# Nanobody variants against Sphingomonas ribosomal RNA small subunit methyltransferase G

The target was ribosomal RNA small subunit methyltransferase G from Sphingomonas: MTEDEARDWVSQHFGDDGLAAMRQLVEIVTAESAQQNLVAPSTLSAMWTRHVVDSAQLLMLASKDAGVWLDIGSGAGFPGLVIAALTDRPVCLVEPRRRRADFLVQAAEAMGVGERVTVKCARIEDVLVDARIISARAVASLDSLFAWGAKCASSATCWILPKGRTALADVAAAQLAWDGVFHVEHSITDPDSLIVLASGVTRR

The starting nanobody, numbered sequentially along its chain, was: EVQLVESGGGLVQPGRSLTLSCAASGFTLGDYVMGWYRQAPGKQRELVAAIYATVIFYADSVKGRFTISRDNAKNSIYLQMNSLRPEDTALYYCAAGEDPFKPAYWGQGTQVTVSS

Modelled complex:
């Protein structure tokens, strides 16, 4: 997917308003990346593909209800701020690093979504939120993510977790400790990347 | 010596079914991610389905029509292809590896042609 194709995809699925919101987010993140390491520098020339569409595609896999979307390890706001800008859902962003959490607050306010976005400057283990959707782009095992987010999950919760090339093995490993319904979907931004969907996740 | 041998390809009419088989030798099939891939004329090879342990992946184009399965006793995987379409016409490969997007071992391929 090229950067032009990514912008076209956003316009097609979220209209001109969605495209404008994502341009604003890209500008905000790019400007702040000059001052702290928000995104891998190699992705600065591919922000629309590697971050915007890579985040927004999760909306195609998510239920349409109004329940809270919890984003673990939000960092630069991907996927969390993309979700907040492209839907009317309440969004909770969990980011333990103070400077990054402060950035997320400022970015949400600048984008006009501050009233729907809650930023928790904390470790996910210390957060108590009733989540309908849990996402994470963090490099962590599924076992760790399920353990860390367990307090925020119920039987109604769907986990949407980009995992990359090893997702089948990652799910098989997680199933040693966790029951649930697991699906694996491909990513539209990276032909060699997979996304894990999990529901009904409980410790064996 | 690792070998993967596909069989079961052929000419079938649209709407019909076909089962592909892949027999593995020289390794235990369950130790790897096993996959079915296809390459249509003039197209790049694409992952169709993959299996590891109990975890299964299907490409969107085949979901609900194709079923991958594994028989550990025969050290084999299968692809049940139902409701075949002309667009399914391709050379079908079996492959094995740790990474389904870069398999270490490939079969020779078996041709499937869906045509009136």
């Amino acid at each position: 997917m090229t950067e032009d194709e990514a912008r076209d995809w956003v316009s097609q699925h979220f209209g001109d308003d969605g495209l404008a919101a994502m341009r604003q987010l890209v500008e905000i993140v790019t400007a702040e990346s000059a001052q702290q390491n928000l995104v891998a520098p190699s992705t600065l020339s591919a922000m629309w593909t590697r971050h915007v569409v890579d985040s927004a595609q999760l909306l195609m896999l998510a239920s349409k209800d109004a329940g809270v979307w919890l984003d673990i390890g939000s960092g630069a706001g991907f996927p969390g701020l993309v979700i907040a800008a492209l839907t009317d859902r309440p969004v909770c962003l969990v980011e333990p690093r103070r400077r990054r959490a402060d950035f997320l607050v400022q970015a949400a306010e600048a984008m006009g979504v501050g009233e729907r976005v809650t930023v928790k400057c904390a470790r996910i283990e210390d957060v108590l939120v009733d989540a309908r959707i849990i996402s994470a782009r963090a490099v962590a095992s599924l076992d760790s993510l399920f353990a860390w987010g367990a307090k925020c999950a119920s039987s109604a919760t769907c986990w949407i977790l980009p995992k990359g090339r090893t997702a089948l093995a990652d799910v098989a490993a997680a199933q040693l400790a966790w029951d649930g319904v697991f699906h694996v979907e491909h990513s539209i931004t990276d032909p060699d990347s997979l996304i894990v969907l999990a529901s009904g996740v409980t410790r064996r | 010596e690792v070998q993967l041998v596909e069989s079961g390809g052929g000419l079938v009419q649209p709407g019909r079914s076909l089962t592909l088989s892949c027999a593995a030798s020289g390794f235990t099939l369950g130790d790897y991610v096993m996959g079915w891939y296809r390459q249509a004329p003039g197209k790049q090879r694409e992952l169709v389905a993959a299996i590891y342990a109990t975890v299964i992946f299907y490409a969107d184009s085949v979901k609900g029509r194709f079923t991958i399965s594994r028989d550990n006793a025969k050290n084999s995987i299968y692809l049940q292809m139902n409701s075949l379409r002309p667009e399914d016409t391709a050379l079908y490969y079996c492959a094995a590896g740790e990474d389904p997007f870069k398999p270490a071992y490939w079969g020779q391929g078996t041709q499937v042609t869906v045509s009136s």

Every structure and every effect on binding described here was computed rather than measured.

## A53L, F57T and F101V

Combining A53L and F57T in CDR2 with F101V in CDR3 made predicted binding far weaker. In the starting binder, Phe57 lay against target Val184, Glu185, His186 and Leu194, Phe101 against target Arg165, Pro191, Asp192 and Leu194, and Ala53 grazed target Ala172. The variant could not be placed reliably. Losing both aromatic rings was a plausible cause, though the edits were not separated. The starting design remained the current lead.

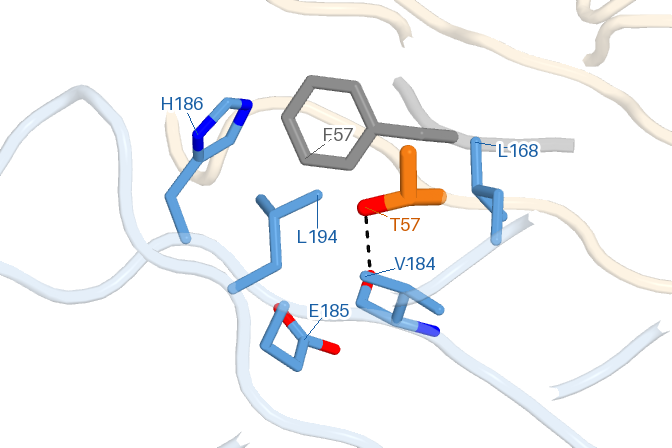
F57T near target Leu168, Val184, Glu185, His186 and Leu194, with the old side chain gray, the new one orange and target residues blue. Only one of the repeated predictions is pictured each time, with dashes for its possible hydrogen bonds; the text goes by what most predictions agree on, which may be fewer bonds.

## V55F

Predicted affinity fell sharply with V55F in CDR2. The binder's Val55 had nestled against Leu168, Val171 and Ala172 on a target helix, and with phenylalanine no dependable binding mode emerged. This nonpolar patch probably had room for a compact side chain but not for a ring.

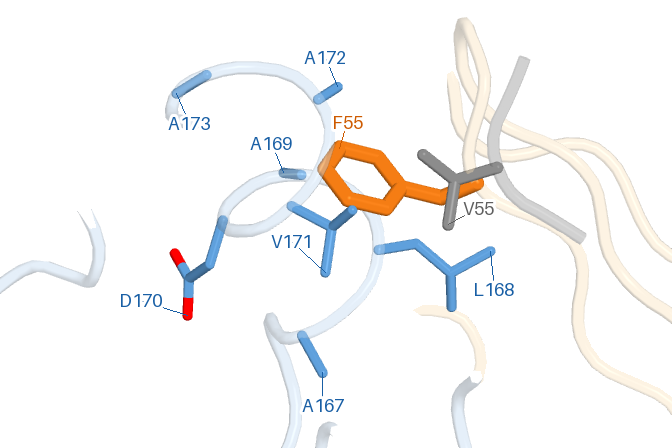
V55F overlaid on the earlier design's pose, beside target Leu168, Val171 and Ala172.

## M34T, I56V and E98P

Together, M34T in CDR1, I56V in CDR2 and E98P in CDR3 were computed to be favorable, and this variant became the current lead. Binder positions 34 and 98 had no persistent target contact before or after, while Val56 brushed target Leu168 and Val184 as isoleucine had. The contacts did not explain the gain, although proline may have stiffened CDR3 in a useful shape.

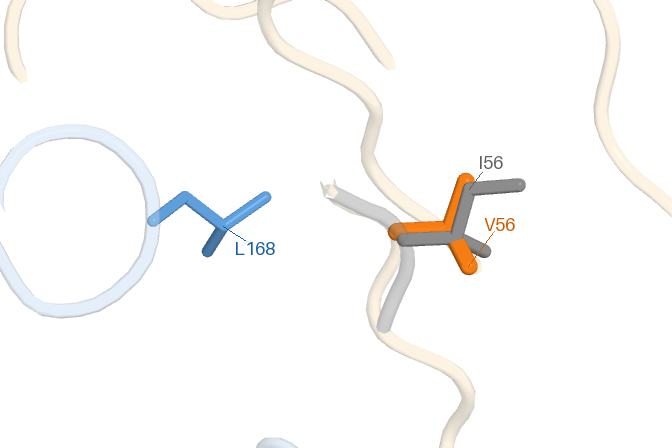
I56V beside target Leu168.

## V56I

Restoring isoleucine with V56I left predicted affinity essentially unchanged, so the current lead kept valine. The faint contacts of binder Val56 with target Leu168 and Val184 faded with isoleucine, at no apparent cost. This suggested that the preceding gain had come from M34T, E98P or both.

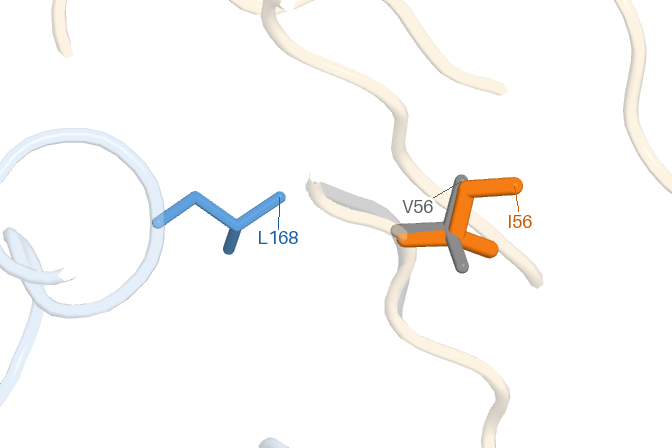
V56I beside target Leu168.

## V55M and F101W

The pair V55M and F101W was computed to be strongly unfavorable. In the current lead, Val55 met target Leu168, Val171 and Ala172, and Phe101 rested on target Arg165, Asp192 and Leu194. The variant had no trustworthy placement. Both replacements were larger but still mostly nonpolar, so crowding at either site was a reasonable inference.

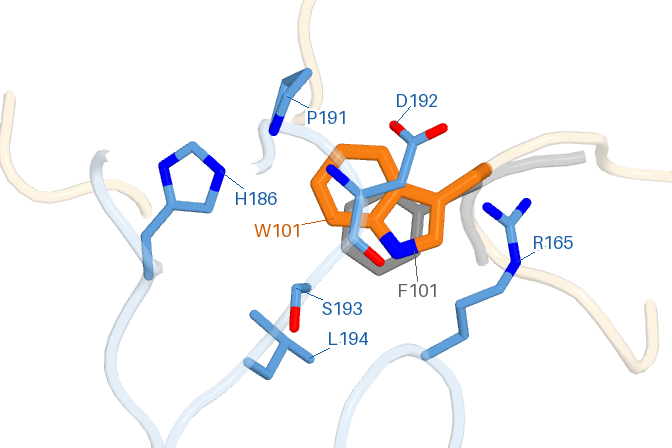
F101W overlaid on the earlier design's pose, near target Arg165, His186, Asp192 and Leu194.

## F101E

With F101E alone, predicted binding was far weaker. The binder's ring had covered target Arg165, Asp192 and Leu194, and without it the modelled complex became uncertain. Glutamate could in principle pair with the arginine, but it probably gave up nonpolar contact with the leucine and brought a like charge near the aspartate.

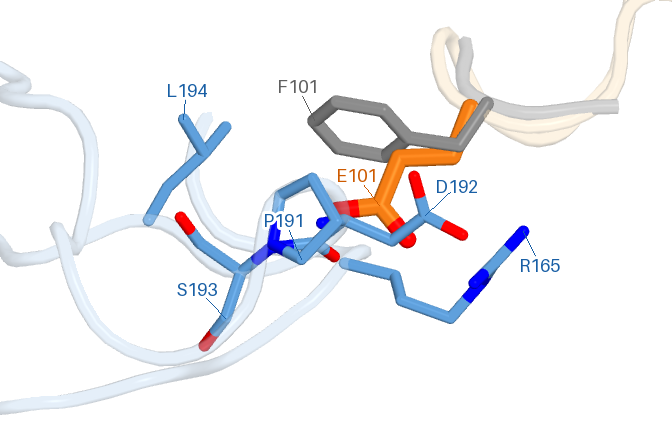
F101E superimposed on the earlier design's pose, near target Arg165, Asp192 and Leu194.

## V55M, D99E and F101R

Predicted affinity fell steeply when V55M, D99E and F101R were combined. Binder Asp99 had formed a salt bridge with target Arg165, Phe101 had rested on that same arginine, and Val55 had met the target helix. No reliable complex was obtained. Glutamate kept the negative charge at a longer reach, whereas the new arginine may have repelled the target's, but no single edit could be blamed.

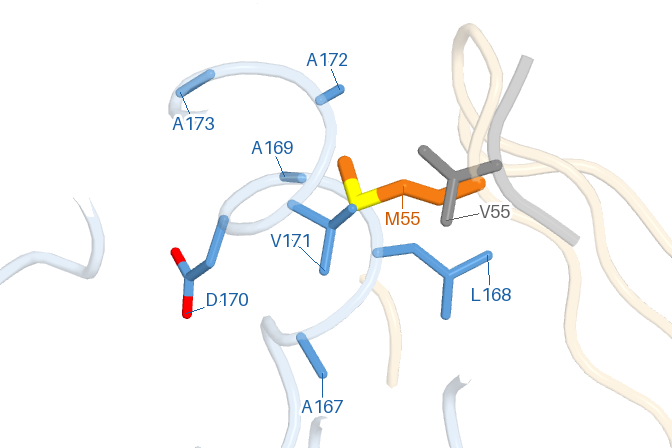
V55M overlaid on the earlier design's pose, beside target Leu168, Val171 and Ala172.

## V56T and P98Q

The variant carrying V56T and P98Q had weaker predicted binding. Binder Thr56 skimmed target Leu168 and Val184 as valine had, and position 98 still made no lasting target contact. The contacts thus offered no explanation. A more flexible CDR3 or a hydroxyl beside nonpolar residues may have been responsible.

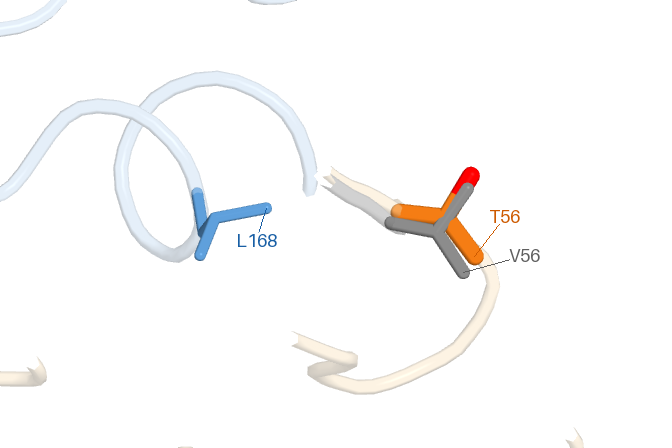
V56T beside target Leu168.

## A53K and V56I

With A53K and V56I in CDR2, predicted affinity rose, and both edits entered the current lead. Binder Lys53 settled against target Ala172, which alanine had only grazed, while position 56 stayed in light contact with target Leu168 and Val184. Because V56I alone had been neutral in the same background, A53K probably supplied the gain. The hydrocarbon part of lysine can cover a small nonpolar residue while its charged tip stays in water.

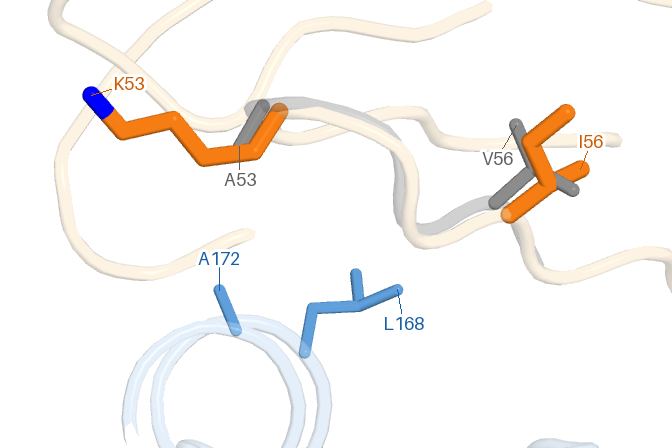
V56I and A53K with target Leu168 and Ala172.

## I56W

I56W was computed to be highly unfavorable. Tryptophan made only the glancing contacts with target Leu168 and Val184 that isoleucine had made. Elsewhere, binder Phe57 lost its contact with target Glu185, while binder Asp99 gained close contact with target Arg165. The bulky ring may have disturbed its neighbor Phe57 without adding useful contact of its own.

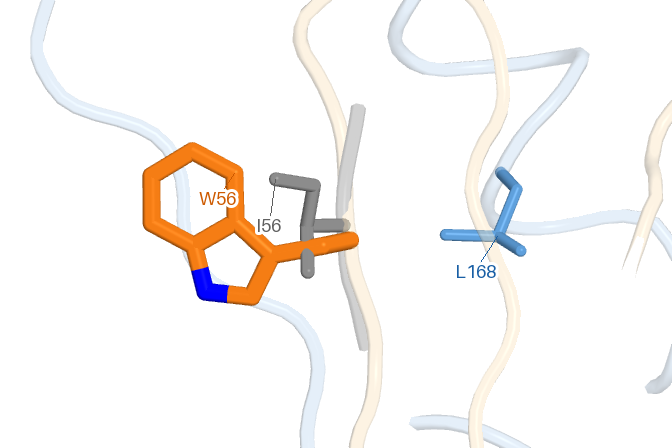
I56W beside target Leu168.

## F57E and F101Y

Predicted binding became much weaker with F57E and F101Y. Binder Phe57 had spanned target Val184, Glu185, His186 and Leu194, and Phe101 had met target Arg165, Asp192 and Leu194. The variant's position on the target was uncertain. A carboxylate beside target Glu185 seemed the harsher change, but the added tyrosine hydroxyl could also have contributed.

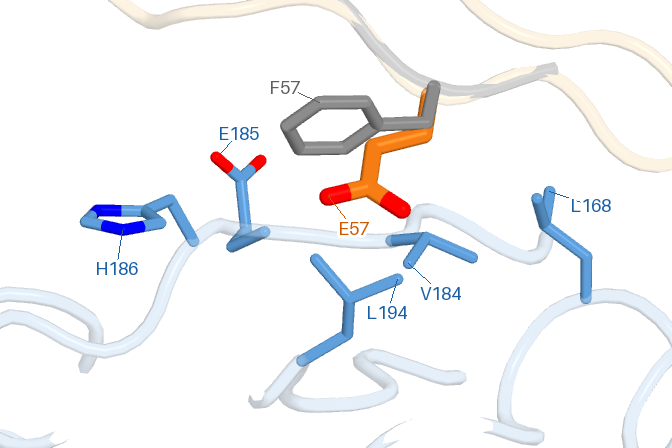
F57E superimposed on the earlier design's pose, near target Val184, Glu185, His186 and Leu194.

## Y52E and F101L

Y52E in CDR2 and F101L in CDR3 brought a large fall in predicted affinity. Binder Tyr52 had lain along Leu168, Ala169 and Ala172 of the target helix, and the variant gave no credible complex. Glutamate was probably a poor match for that nonpolar surface, and leucine lacked the flat face that binder Phe101 could offer target Arg165. Either change might have sufficed.

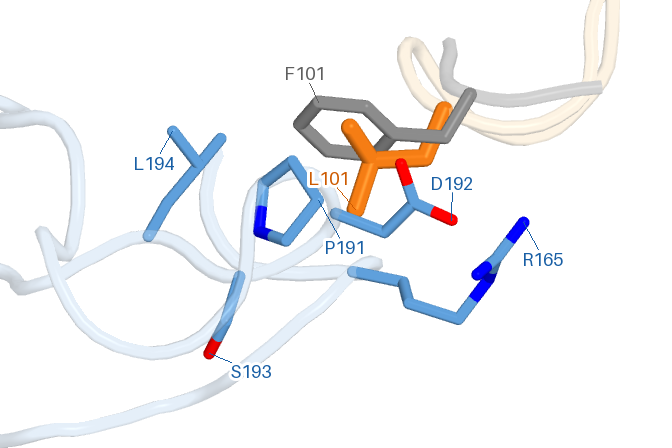
F101L overlaid on the earlier design's pose, near target Arg165, Asp192 and Leu194.

## F57Q

On its own, F57Q made predicted binding far weaker. The contacts of binder Phe57 with target Val184, Glu185, His186 and Leu194 gave way to an unreliable placement. A flexible polar amide apparently could not replace a broad hydrophobic ring on these strands, consistent with the variants that had included threonine or glutamate here.

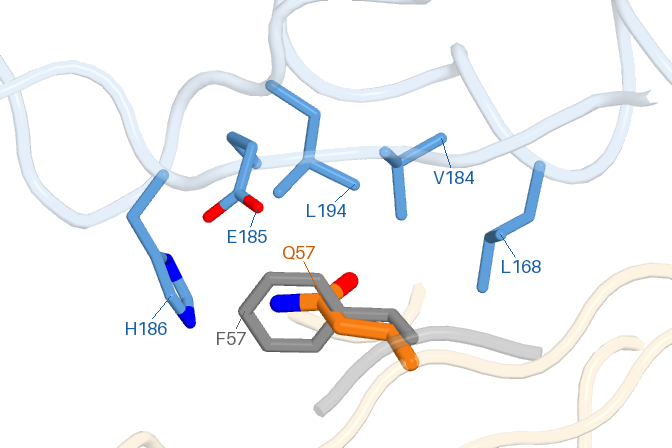
F57Q near target Leu168, Val184, Glu185, His186 and Leu194.

## Y52W, I56L and F101H

The combination of Y52W, I56L and F101H was computed to be very unfavorable. Binder Tyr52 and Phe101 had been in close contact with the target, while Ile56 had been peripheral, and no new contacts could be assigned with confidence. Keeping rings at both positions was not enough in this combination, perhaps because tryptophan was too large or histidine too polar. An effect of the leucine could not be excluded.

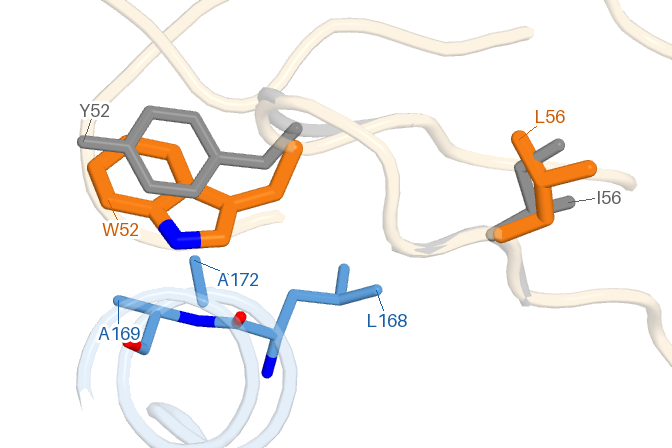
Y52W and I56L overlaid on the earlier design's pose, beside target Leu168, Ala169 and Ala172.

## Y52I, P100W and K102Y

When Y52I accompanied P100W and K102Y, predicted affinity fell heavily. Binder Tyr52 had covered part of the target helix, Pro100 had brushed target Arg165 and Leu168, and Lys102 had just reached target Arg165. The variant found no dependable binding mode. The lost tyrosine ring, the lost proline constraint and the added CDR3 bulk were all possible causes.

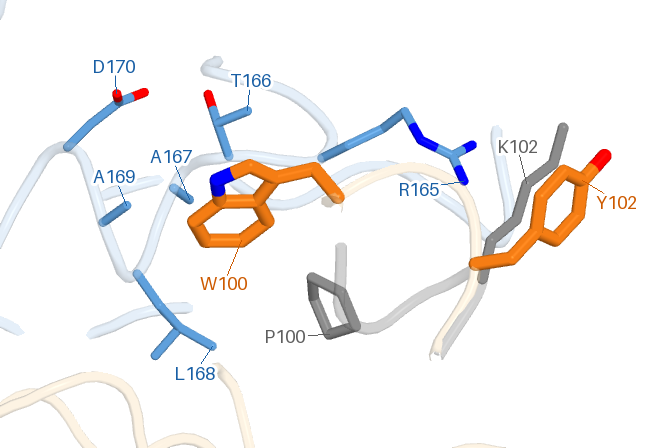
P100W and K102Y superimposed on the earlier design's pose, beside target Arg165 through Asp170.

## K102T

Predicted binding was stronger with K102T in CDR3, and the edit was kept. Where lysine had only skimmed target Arg165, binder Thr102 formed a hydrogen bond to it, and binder Asp99 now lay closely against the arginine as well as forming its salt bridge. Replacing a positive charge with a short hydroxyl-bearing side chain probably let the loop fit more snugly around this residue.

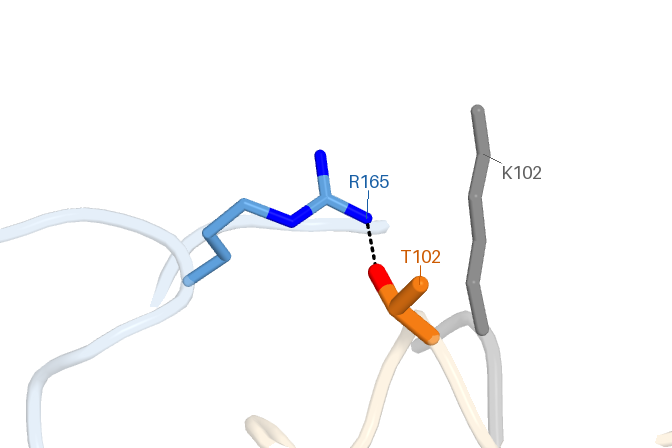
K102T beside target Arg165.

## M34T, A53K, E98P and K102T together

The best design overall carried M34T, A53K, E98P and K102T, with position 56 back at isoleucine. Its predicted binding was far stronger than that of the starting design, and its interface was modelled with confidence.

Its sequence was: EVQLVESGGGLVQPGRSLTLSCAASGFTLGDYVTGWYRQAPGKQRELVAAIYKTVIFYADSVKGRFTISRDNAKNSIYLQMNSLRPEDTALYYCAAGPDPFTPAYWGQGTQVTVSS

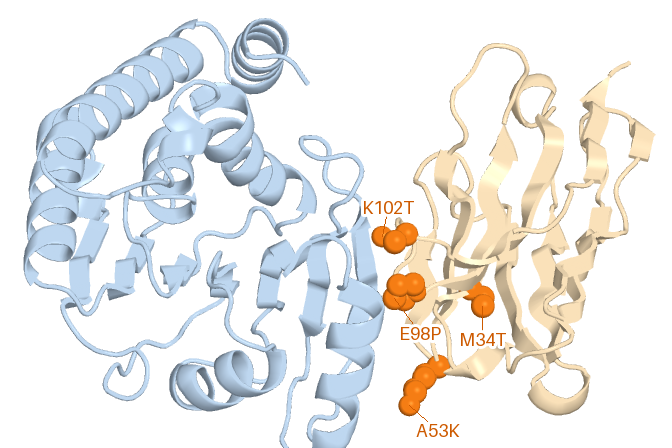
The final complex, with the target pale blue, the binder pale orange and the side chains that differ from the start as orange spheres.

The predictions favored an interface carried by binder Tyr52 and Val55 on the target helix around Leu168 and Ala172, Phe57 on the target strands, and Phe101 against target Arg165, Asp192 and Leu194. Single edits supported keeping the compact valine and both phenylalanines, whereas Tyr52 was changed only in combinations. Binder Thr54 hydrogen-bonded to target Gln175, and framework Lys63 formed a salt bridge with target Glu185, which also lay near the like charge of binder Asp60. None of these three binder residues was varied.

Around target Arg165, the preferred design paired acidic binder Asp99 with a small, neutral hydrogen-bonding residue at 102. The predictions also favored lysine at binder position 53, valine or isoleucine at 56, and retaining Thr34 and Pro98 together. They argued against large rings at 55 or 56, against glutamine or glutamate in place of the contacting phenylalanines, and more tentatively against a positive charge beside target Arg165.